Side-chain substitutions in a minibinder against a Caldicellulosiruptor response regulator

The target was a two-component transcriptional regulator of the winged helix family from Caldicellulosiruptor. The site lay on helices and adjoining loops in the N-terminal half of the sequence shown.

Target sequence: MANILVVEDQQDLNQIITRFLKNEGFEVINSYTAKGALSKLNEADLIILDIMLPDMEGYEVLKEASKKGIPTIILTSKSEEFDKLKGFELGAEDYITKPFSMLELIARVKVVLRRSKNFEESIKLLDGKVEIFPKRFKVIVDGEDVNLTHKEFELLLFLAKNKDLVKSRDEILEKVWGFDFIGETRTVDVHIKQLREKLKDYKFLIKTVWGVGYKLSEDKE

Starting minibinder, 63 residues in three helices: SKEERMKRVLETIIRRLRAEGVPELSPEELKDILDLLLEFEDSSDEILDEVADLSVMKILKNR

Here is the predicted structure of the unmutated complex.
Amino acid sequence: MANILVVEDQQDLNQIITRFLKNEGFEVINSYTAKGALSKLNEADLIILDIMLPDMEGYEVLKEASKKGIPTIILTSKSEEFDKLKGFELGAEDYITKPFSMLELIARVKVVLRRSKNFEESIKLLDGKVEIFPKRFKVIVDGEDVNLTHKEFELLLFLAKNKDLVKSRDEILEKVWGFDFIGETRTVDVHIKQLREKLKDYKFLIKTVWGVGYKLSEDKE
Amino acid sequence: SKEERMKRVLETIIRRLRAEGVPELSPEELKDILDLLLEFEDSSDEILDEVADLSVMKILKNR
Repeated sequence: MANILVVEDQQDLNQIITRFLKNEGFEVINSYTAKGALSKLNEADLIILDIMLPDMEGYEVLKEASKKGIPTIILTSKSEEFDKLKGFELGAEDYITKPFSMLELIARVKVVLRRSKNFEESIKLLDGKVEIFPKRFKVIVDGEDVNLTHKEFELLLFLAKNKDLVKSRDEILEKVWGFDFIGETRTVDVHIKQLREKLKDYKFLIKTVWGVGYKLSEDKE
Repeated sequence: SKEERMKRVLETIIRRLRAEGVPELSPEELKDILDLLLEFEDSSDEILDEVADLSVMKILKNR
């Protein structure tokens, strides 16, 4: 379940937010200061951030969270247009003005986490027996992680995004290695072989079309 | 007074649970509610209302 960093200096508000989140099955990390939050950013899947903190402006936490791609919901005491614009410019995912209901906060957390699932977005092949996660650079085969090199992954992803379409070696080389790559087209053949070996029982997904190139297809023939 | 606030919040929780088909609390459930109310005894009325909501939700979820 997701880890939520709650950054709020008001102790009772921080605690009741925490209790509601835990009741929904979330893991919670608390901070009452911006410095504390900065030290815990890497542990968080989402941040609930009050920008009015005792040690420094909460926007510093937002700025660092945005660099790390961690979605942030801002809690604010008033709807000040300049503060709202600054938050969105620094990458805030949403904002909530105080006073707010805990049920409203929970609902917005769930929406933000669902939207950030673009990071968890996947391409499912063979009813989920092979699953590709484009943003995570990860492939799961029969529930197990498969260790692909960066180029093997990009090759698989390119073929999967063009499922059922035949792609020539030249097109594959250009799209996966770049148009200024000084390598030979047999580089594609070597990576296809390595990729098939790592797909194991599902290597039939990657088909050779003689004289033309390669394609990914779920068809058994 | 703090005691009167706590009594009012507890009575609200009990009334809401009865309306949801929970006429009696176990000693353990009552203790958990009282412990939570004591944790927030100095909090604003708005936060205590959230505590009441949470208490009702937790009892119903566990039954």

The target's site combined nonpolar residues (Leu13, Ile16, Phe20, Pro99, Phe100, Met102, Leu103) with polar or charged ones (Gln10, Asp12, Gln15, Arg19, Asn23, Glu24). All structures and changes in binding were computed, and none was checked by experiment. Each mutant was built on and compared with the current lead, initially the starting design.

The first mutant changed binder Glu50 to Tyr in helix 3, and the predicted effect was strongly positive. The glutamate had rested against target Phe20 and Met102. The tyrosine lay against target Ile16 and Met102 and made a hydrogen bond to the backbone of Phe100, while binder Asp53 came into contact with target Phe20. An aromatic ring with a polar tip probably suited this greasy surface better than a carboxylate, which is costly to remove from water. This mutant became the current lead.

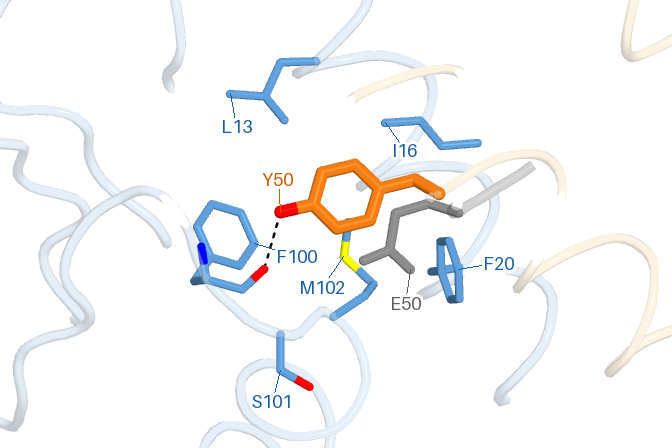
Binder Glu50 (gray) to Tyr (orange), with target residues including Ile16, Phe20, Phe100 and Met102 in blue. In every panel, a dashed line is a polar contact in that particular model; the description keeps to bonds found in a majority of the models.

Combining Phe40 to Tyr, Met57 to Phe and Lys61 to His had a large negative predicted effect. In helix 2, Tyr40 kept target Asp12 and Ile16 but lost Gln15. In helix 3, Phe57 kept target Phe20 and traded Leu103 for Asn23 and Glu24, while His61 lacked the lysine's hydrogen bond to the target's Asn23 backbone. Binder Leu54 also lost target Asn23, although binder Tyr50 gained target Leu13. No single substitution could be blamed.

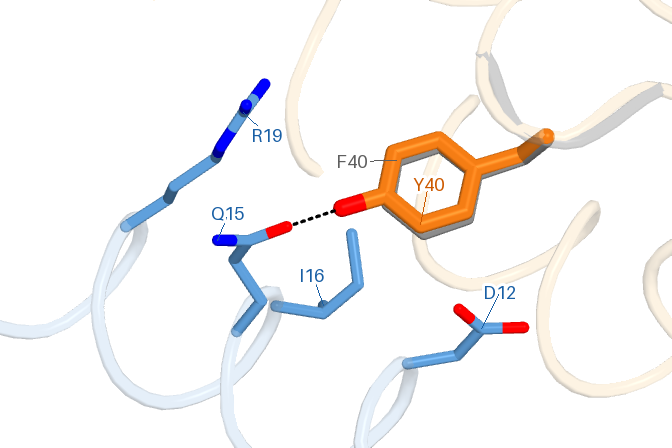
Phe40 to Tyr beside target Asp12, Gln15 and Ile16, with the old binder superimposed on the new pose.

Met57 to Leu alone was predicted to be neutral. Methionine had touched target Phe20 and Leu103, whereas the shorter leucine reached only Phe20, suggesting that the Leu103 contact contributed little. The current lead was kept.

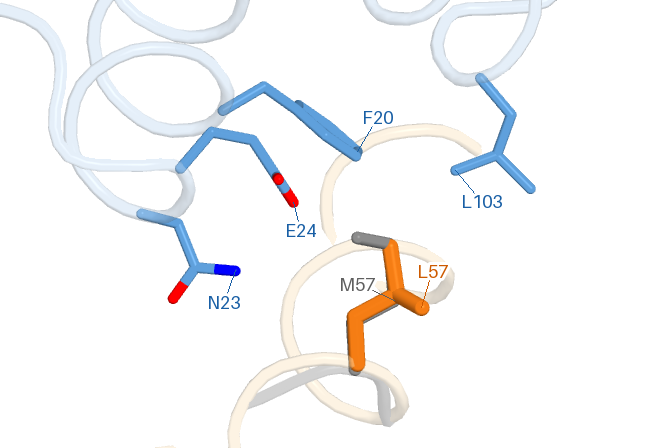
Met57 to Leu near target Phe20 and Leu103.

Reversing a charge in helix 3, Lys58 to Glu, left predicted binding about the same and was not adopted. Both side chains merely grazed target Asn23, as befits a peripheral position. Binder Asp53 lost contact with target Phe20 at no evident cost.

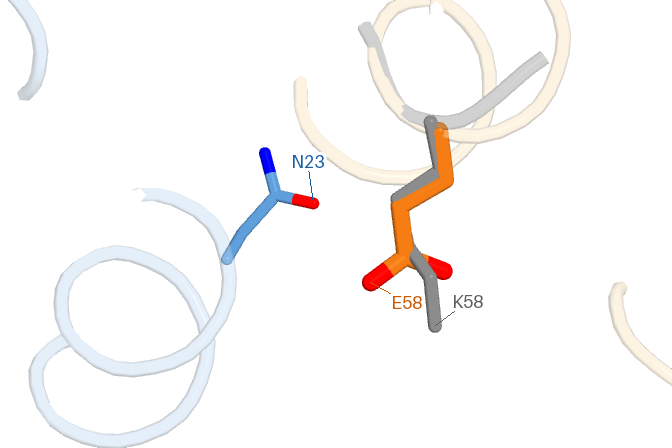
Lys58 to Glu near target Asn23.

For Phe40 to Asp, Glu46 to Leu and Lys58 to Leu together, the prediction was sharply negative. The binder could no longer be placed reliably on the target. Glu46 and Lys58 had been marginal contacts, whereas Phe40 had covered target Asp12, Gln15 and Ile16. Replacing that ring with a negative charge beside Asp12 was the likeliest cause, though it was not isolated.

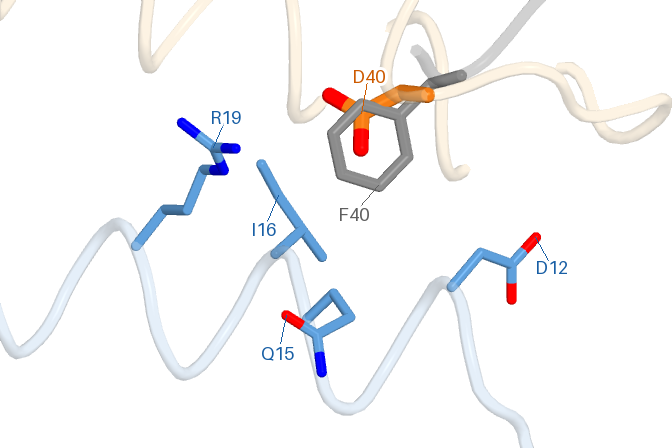
Phe40 to Asp, superimposed on the earlier pose, with target Asp12, Gln15 and Ile16.

Phe40 to Asn, made singly, had a strongly negative predicted effect. Again no dependable binding arrangement emerged. Since asparagine is uncharged, repulsion was not needed to disrupt this position, and losing the ring's broad contact with the target helix appeared to be enough.

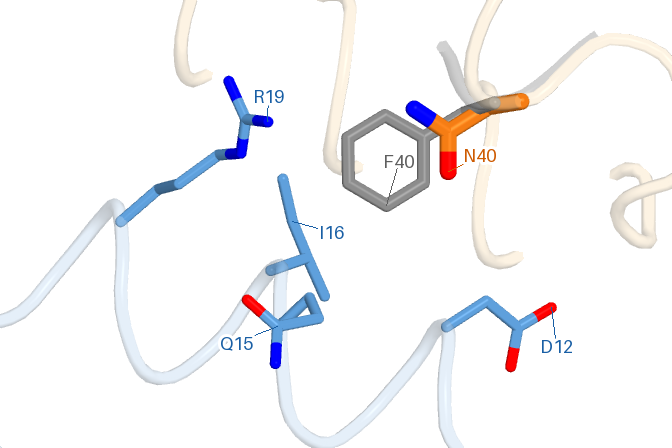
Phe40 to Asn beside target Asp12, Gln15 and Ile16.

Changing Leu54 to Arg in helix 3 gave a heavily negative prediction. Leucine had nestled against target Arg19, Phe20 and Asn23, and the mutant's placement was uncertain. Arginine presumably brought a positive charge too near the target's Arg19 while depriving Phe20 of a nonpolar partner.

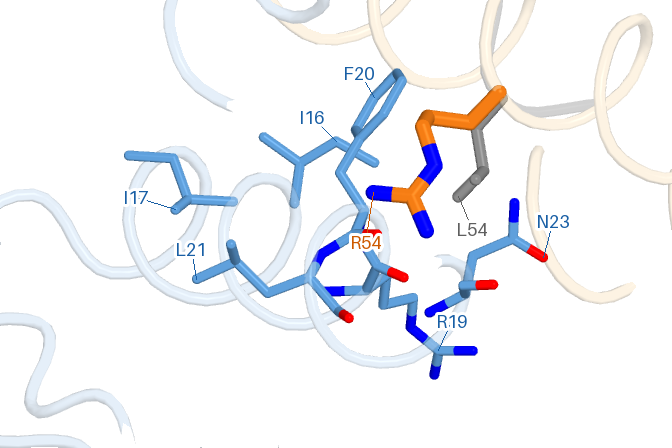
Leu54 to Arg, superimposed on the earlier pose, with target Arg19, Phe20 and Asn23.

The predicted effect of Glu46 to Gln, early in helix 3, was positive. Glutamate had skimmed target Pro99 and Phe100, and glutamine skimmed only Pro99, so the contacts did not explain the gain. Removing a charge near a nonpolar loop may have helped. Gln46 joined Tyr50 in the current lead.

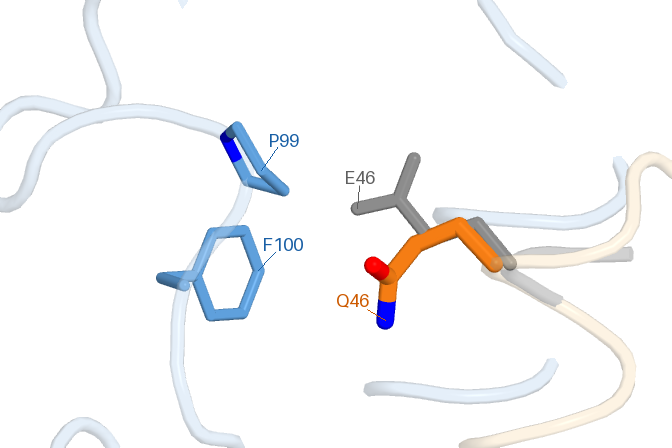
Glu46 to Gln near target Pro99 and Phe100.

Met57 to Leu was tried again on this background, with no appreciable predicted effect. As before, leucine kept target Phe20 and gave up Leu103, and the current lead stood.

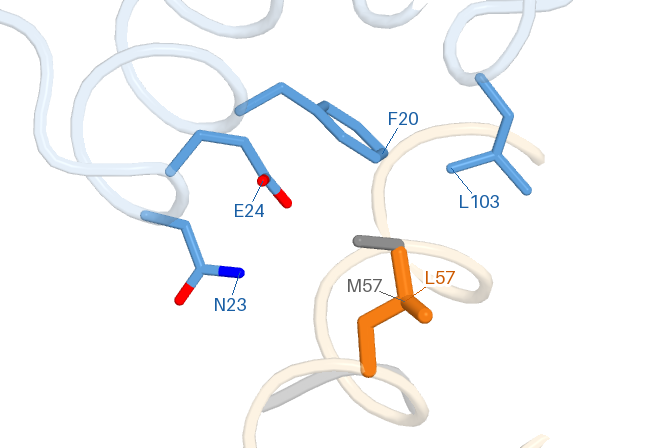
Met57 to Leu with target Phe20, Asn23, Glu24 and Leu103.

Three helix 3 substitutions, Asp53 to Glu, Leu54 to Phe and Met57 to Leu, together had a positive predicted effect. Phe54 retained the leucine's contacts with target Arg19, Phe20 and Asn23 and extended to Ile16, which binder Val51 now touched too. Binder Glu53 and Leu57 both stayed against target Phe20, though the Leu103 contact was lost. Fuller coverage of the nonpolar patch by the larger ring was a plausible explanation, but the gain belonged to the set. All three were carried forward.

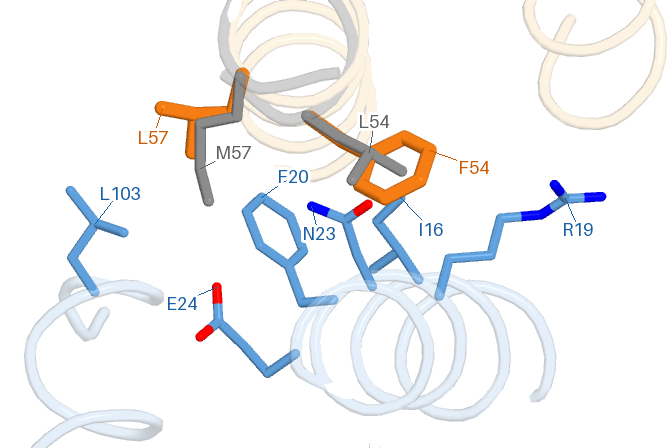
Leu54 to Phe and Met57 to Leu, with target Ile16, Arg19, Phe20 and Asn23.

Lys7 to Arg, in helix 1, was neutral in the prediction and was not kept. The charge was conserved, and neither side chain made lasting contact with the target.

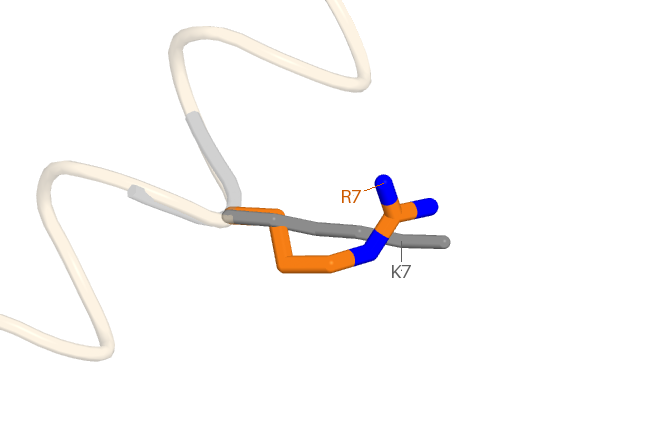
Lys7 to Arg, with no target residue near enough to show.

A mutant carrying Ile14 to Val, Glu41 to Ala and Lys58 to Glu had a large negative predicted effect. It yielded no trustworthy bound structure, although Ile14 in helix 1 and Glu41 in a loop had made no persistent target contact, and Lys58 had only brushed target Asn23. Direct contacts therefore offered no explanation. The earlier tolerance of Glu58 cast suspicion on the other two substitutions.

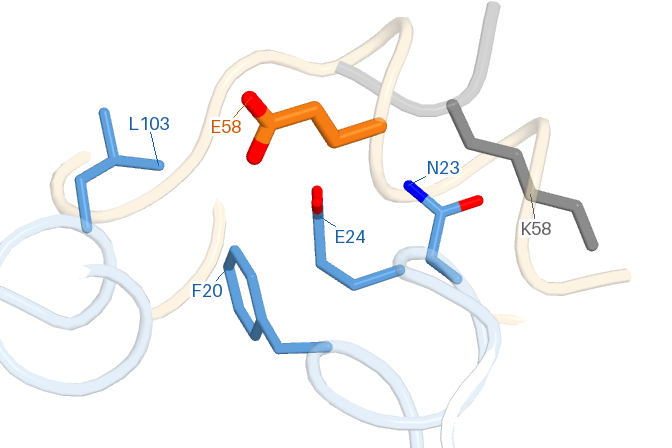
Lys58 to Glu, superimposed on the earlier pose, near target Asn23 and Glu24.

With Glu41 to Ala alone, the predicted effect was strongly negative. Neither residue engaged the target steadily, yet the binder shifted, and its Leu36, Val51 and Glu53 lost their respective contacts with target Arg19, Ile16 and Phe20. Glu41 may have helped the loop hold helices 2 and 3 in position. Its loss could also have accounted for the preceding result.

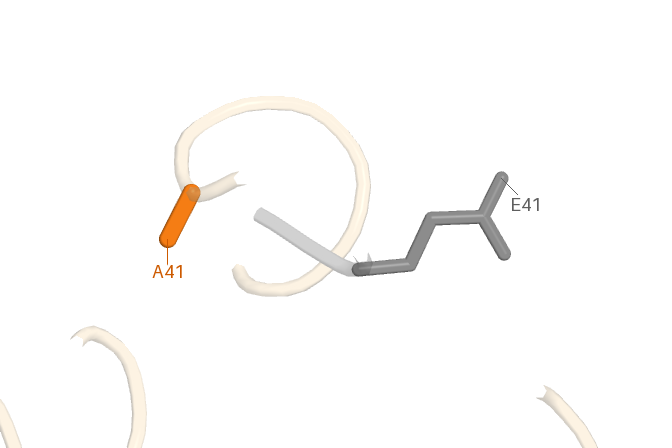
Glu41 to Ala, with the old binder superimposed on the new pose and no target residue near enough to show.

Phe40 to Trp, Glu53 to Trp and Lys58 to His jointly produced a steeply negative prediction. Trp40 kept the phenylalanine's contacts and also reached target Arg19, but that arginine lost its salt bridge to binder Glu39 and its contact with binder Leu36. Trp53 scarcely met target Phe20, binder Leu57 came away from it, and His58 remained at the fringe of target Asn23. The bulky rings may have displaced useful neighbors, although their separate effects were unresolved.

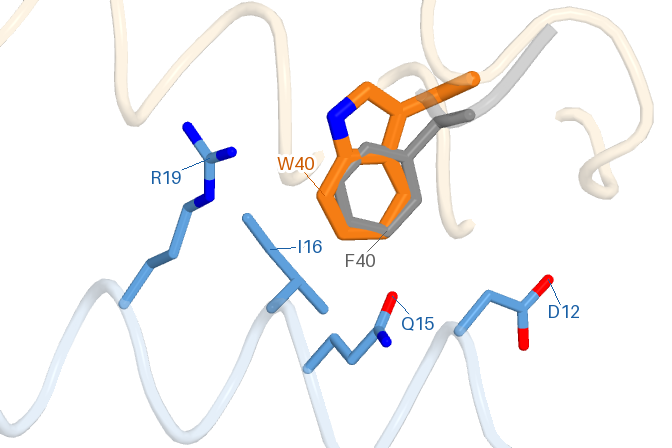
Phe40 to Trp with target Asp12, Gln15, Ile16 and Arg19.

Predicted binding was essentially unchanged by Thr12 to Glu, Ser26 to Thr and Leu36 to Val. The first two binder positions, in helix 1 and a loop, had no stable target contact before or after. In helix 2, the smaller valine preserved the contact with target Arg19. None was retained.

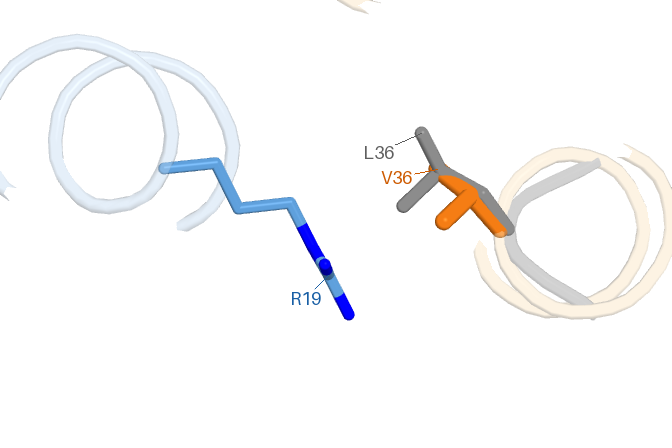
Leu36 to Val beside target Arg19, with the old binder superimposed on the new pose.

When Phe40 to Gly, Tyr50 to Phe and Lys61 to His were combined, the predicted effect was strongly negative. No reliable complex was obtained. Glycine removed the ring that had covered target Asp12, Gln15 and Ile16, and phenylalanine lacked the hydroxyl for bonding to the target's Phe100 backbone. The lysine that had bonded to target Asn23 was also gone. The change at position 40 might have sufficed, so the hydroxyl's own worth remained unknown.

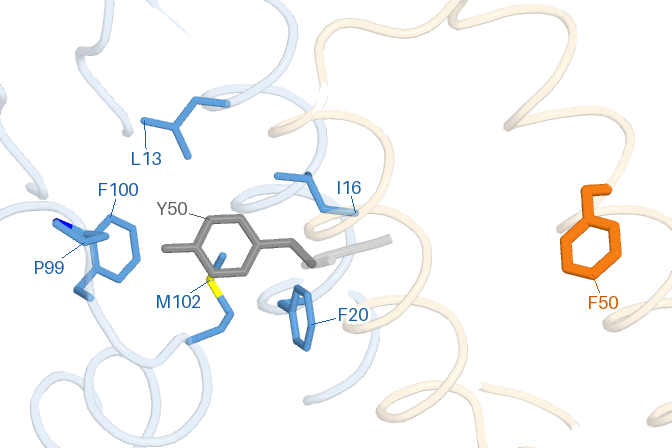
Tyr50 to Phe, superimposed on the earlier pose, with target Leu13, Ile16, Phe100 and Met102.

The best design carried Glu46 to Gln, Glu50 to Tyr, Asp53 to Glu, Leu54 to Phe and Met57 to Leu. Relative to the start, their predicted effect was strongly positive, and the interface was modelled with confidence.

Final sequence: SKEERMKRVLETIIRRLRAEGVPELSPEELKDILDLLLEFEDSSDQILDYVAEFSVLKILKNR

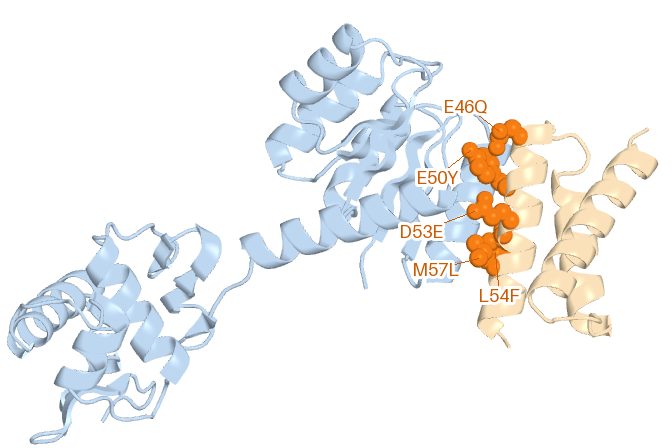
The final complex, with the target pale blue, the binder pale orange and side chains that differ from the start as orange spheres.

Overall, the predictions favored aromatic side chains gathered around target Ile16: Phe at binder position 40, Tyr at 50, where it also bonded to the target backbone, and Phe at 54 in company with Glu53 and Leu57 against target Phe20. Binder Ile47 and Val51 completed the nonpolar face, Met or Leu served at 57, and Gln was preferred to Glu at 46. Around this face, binder Glu39, Ser43 and Lys61 made polar links to target Arg19, Asp12 and the Asn23 backbone, respectively, though none was tested alone. The predictions argued against a small polar residue at 40, Glu at 50, Arg at 54 and paired tryptophans at 40 and 53. They also favored keeping loop residue Glu41, even though it made no steady contact with the target.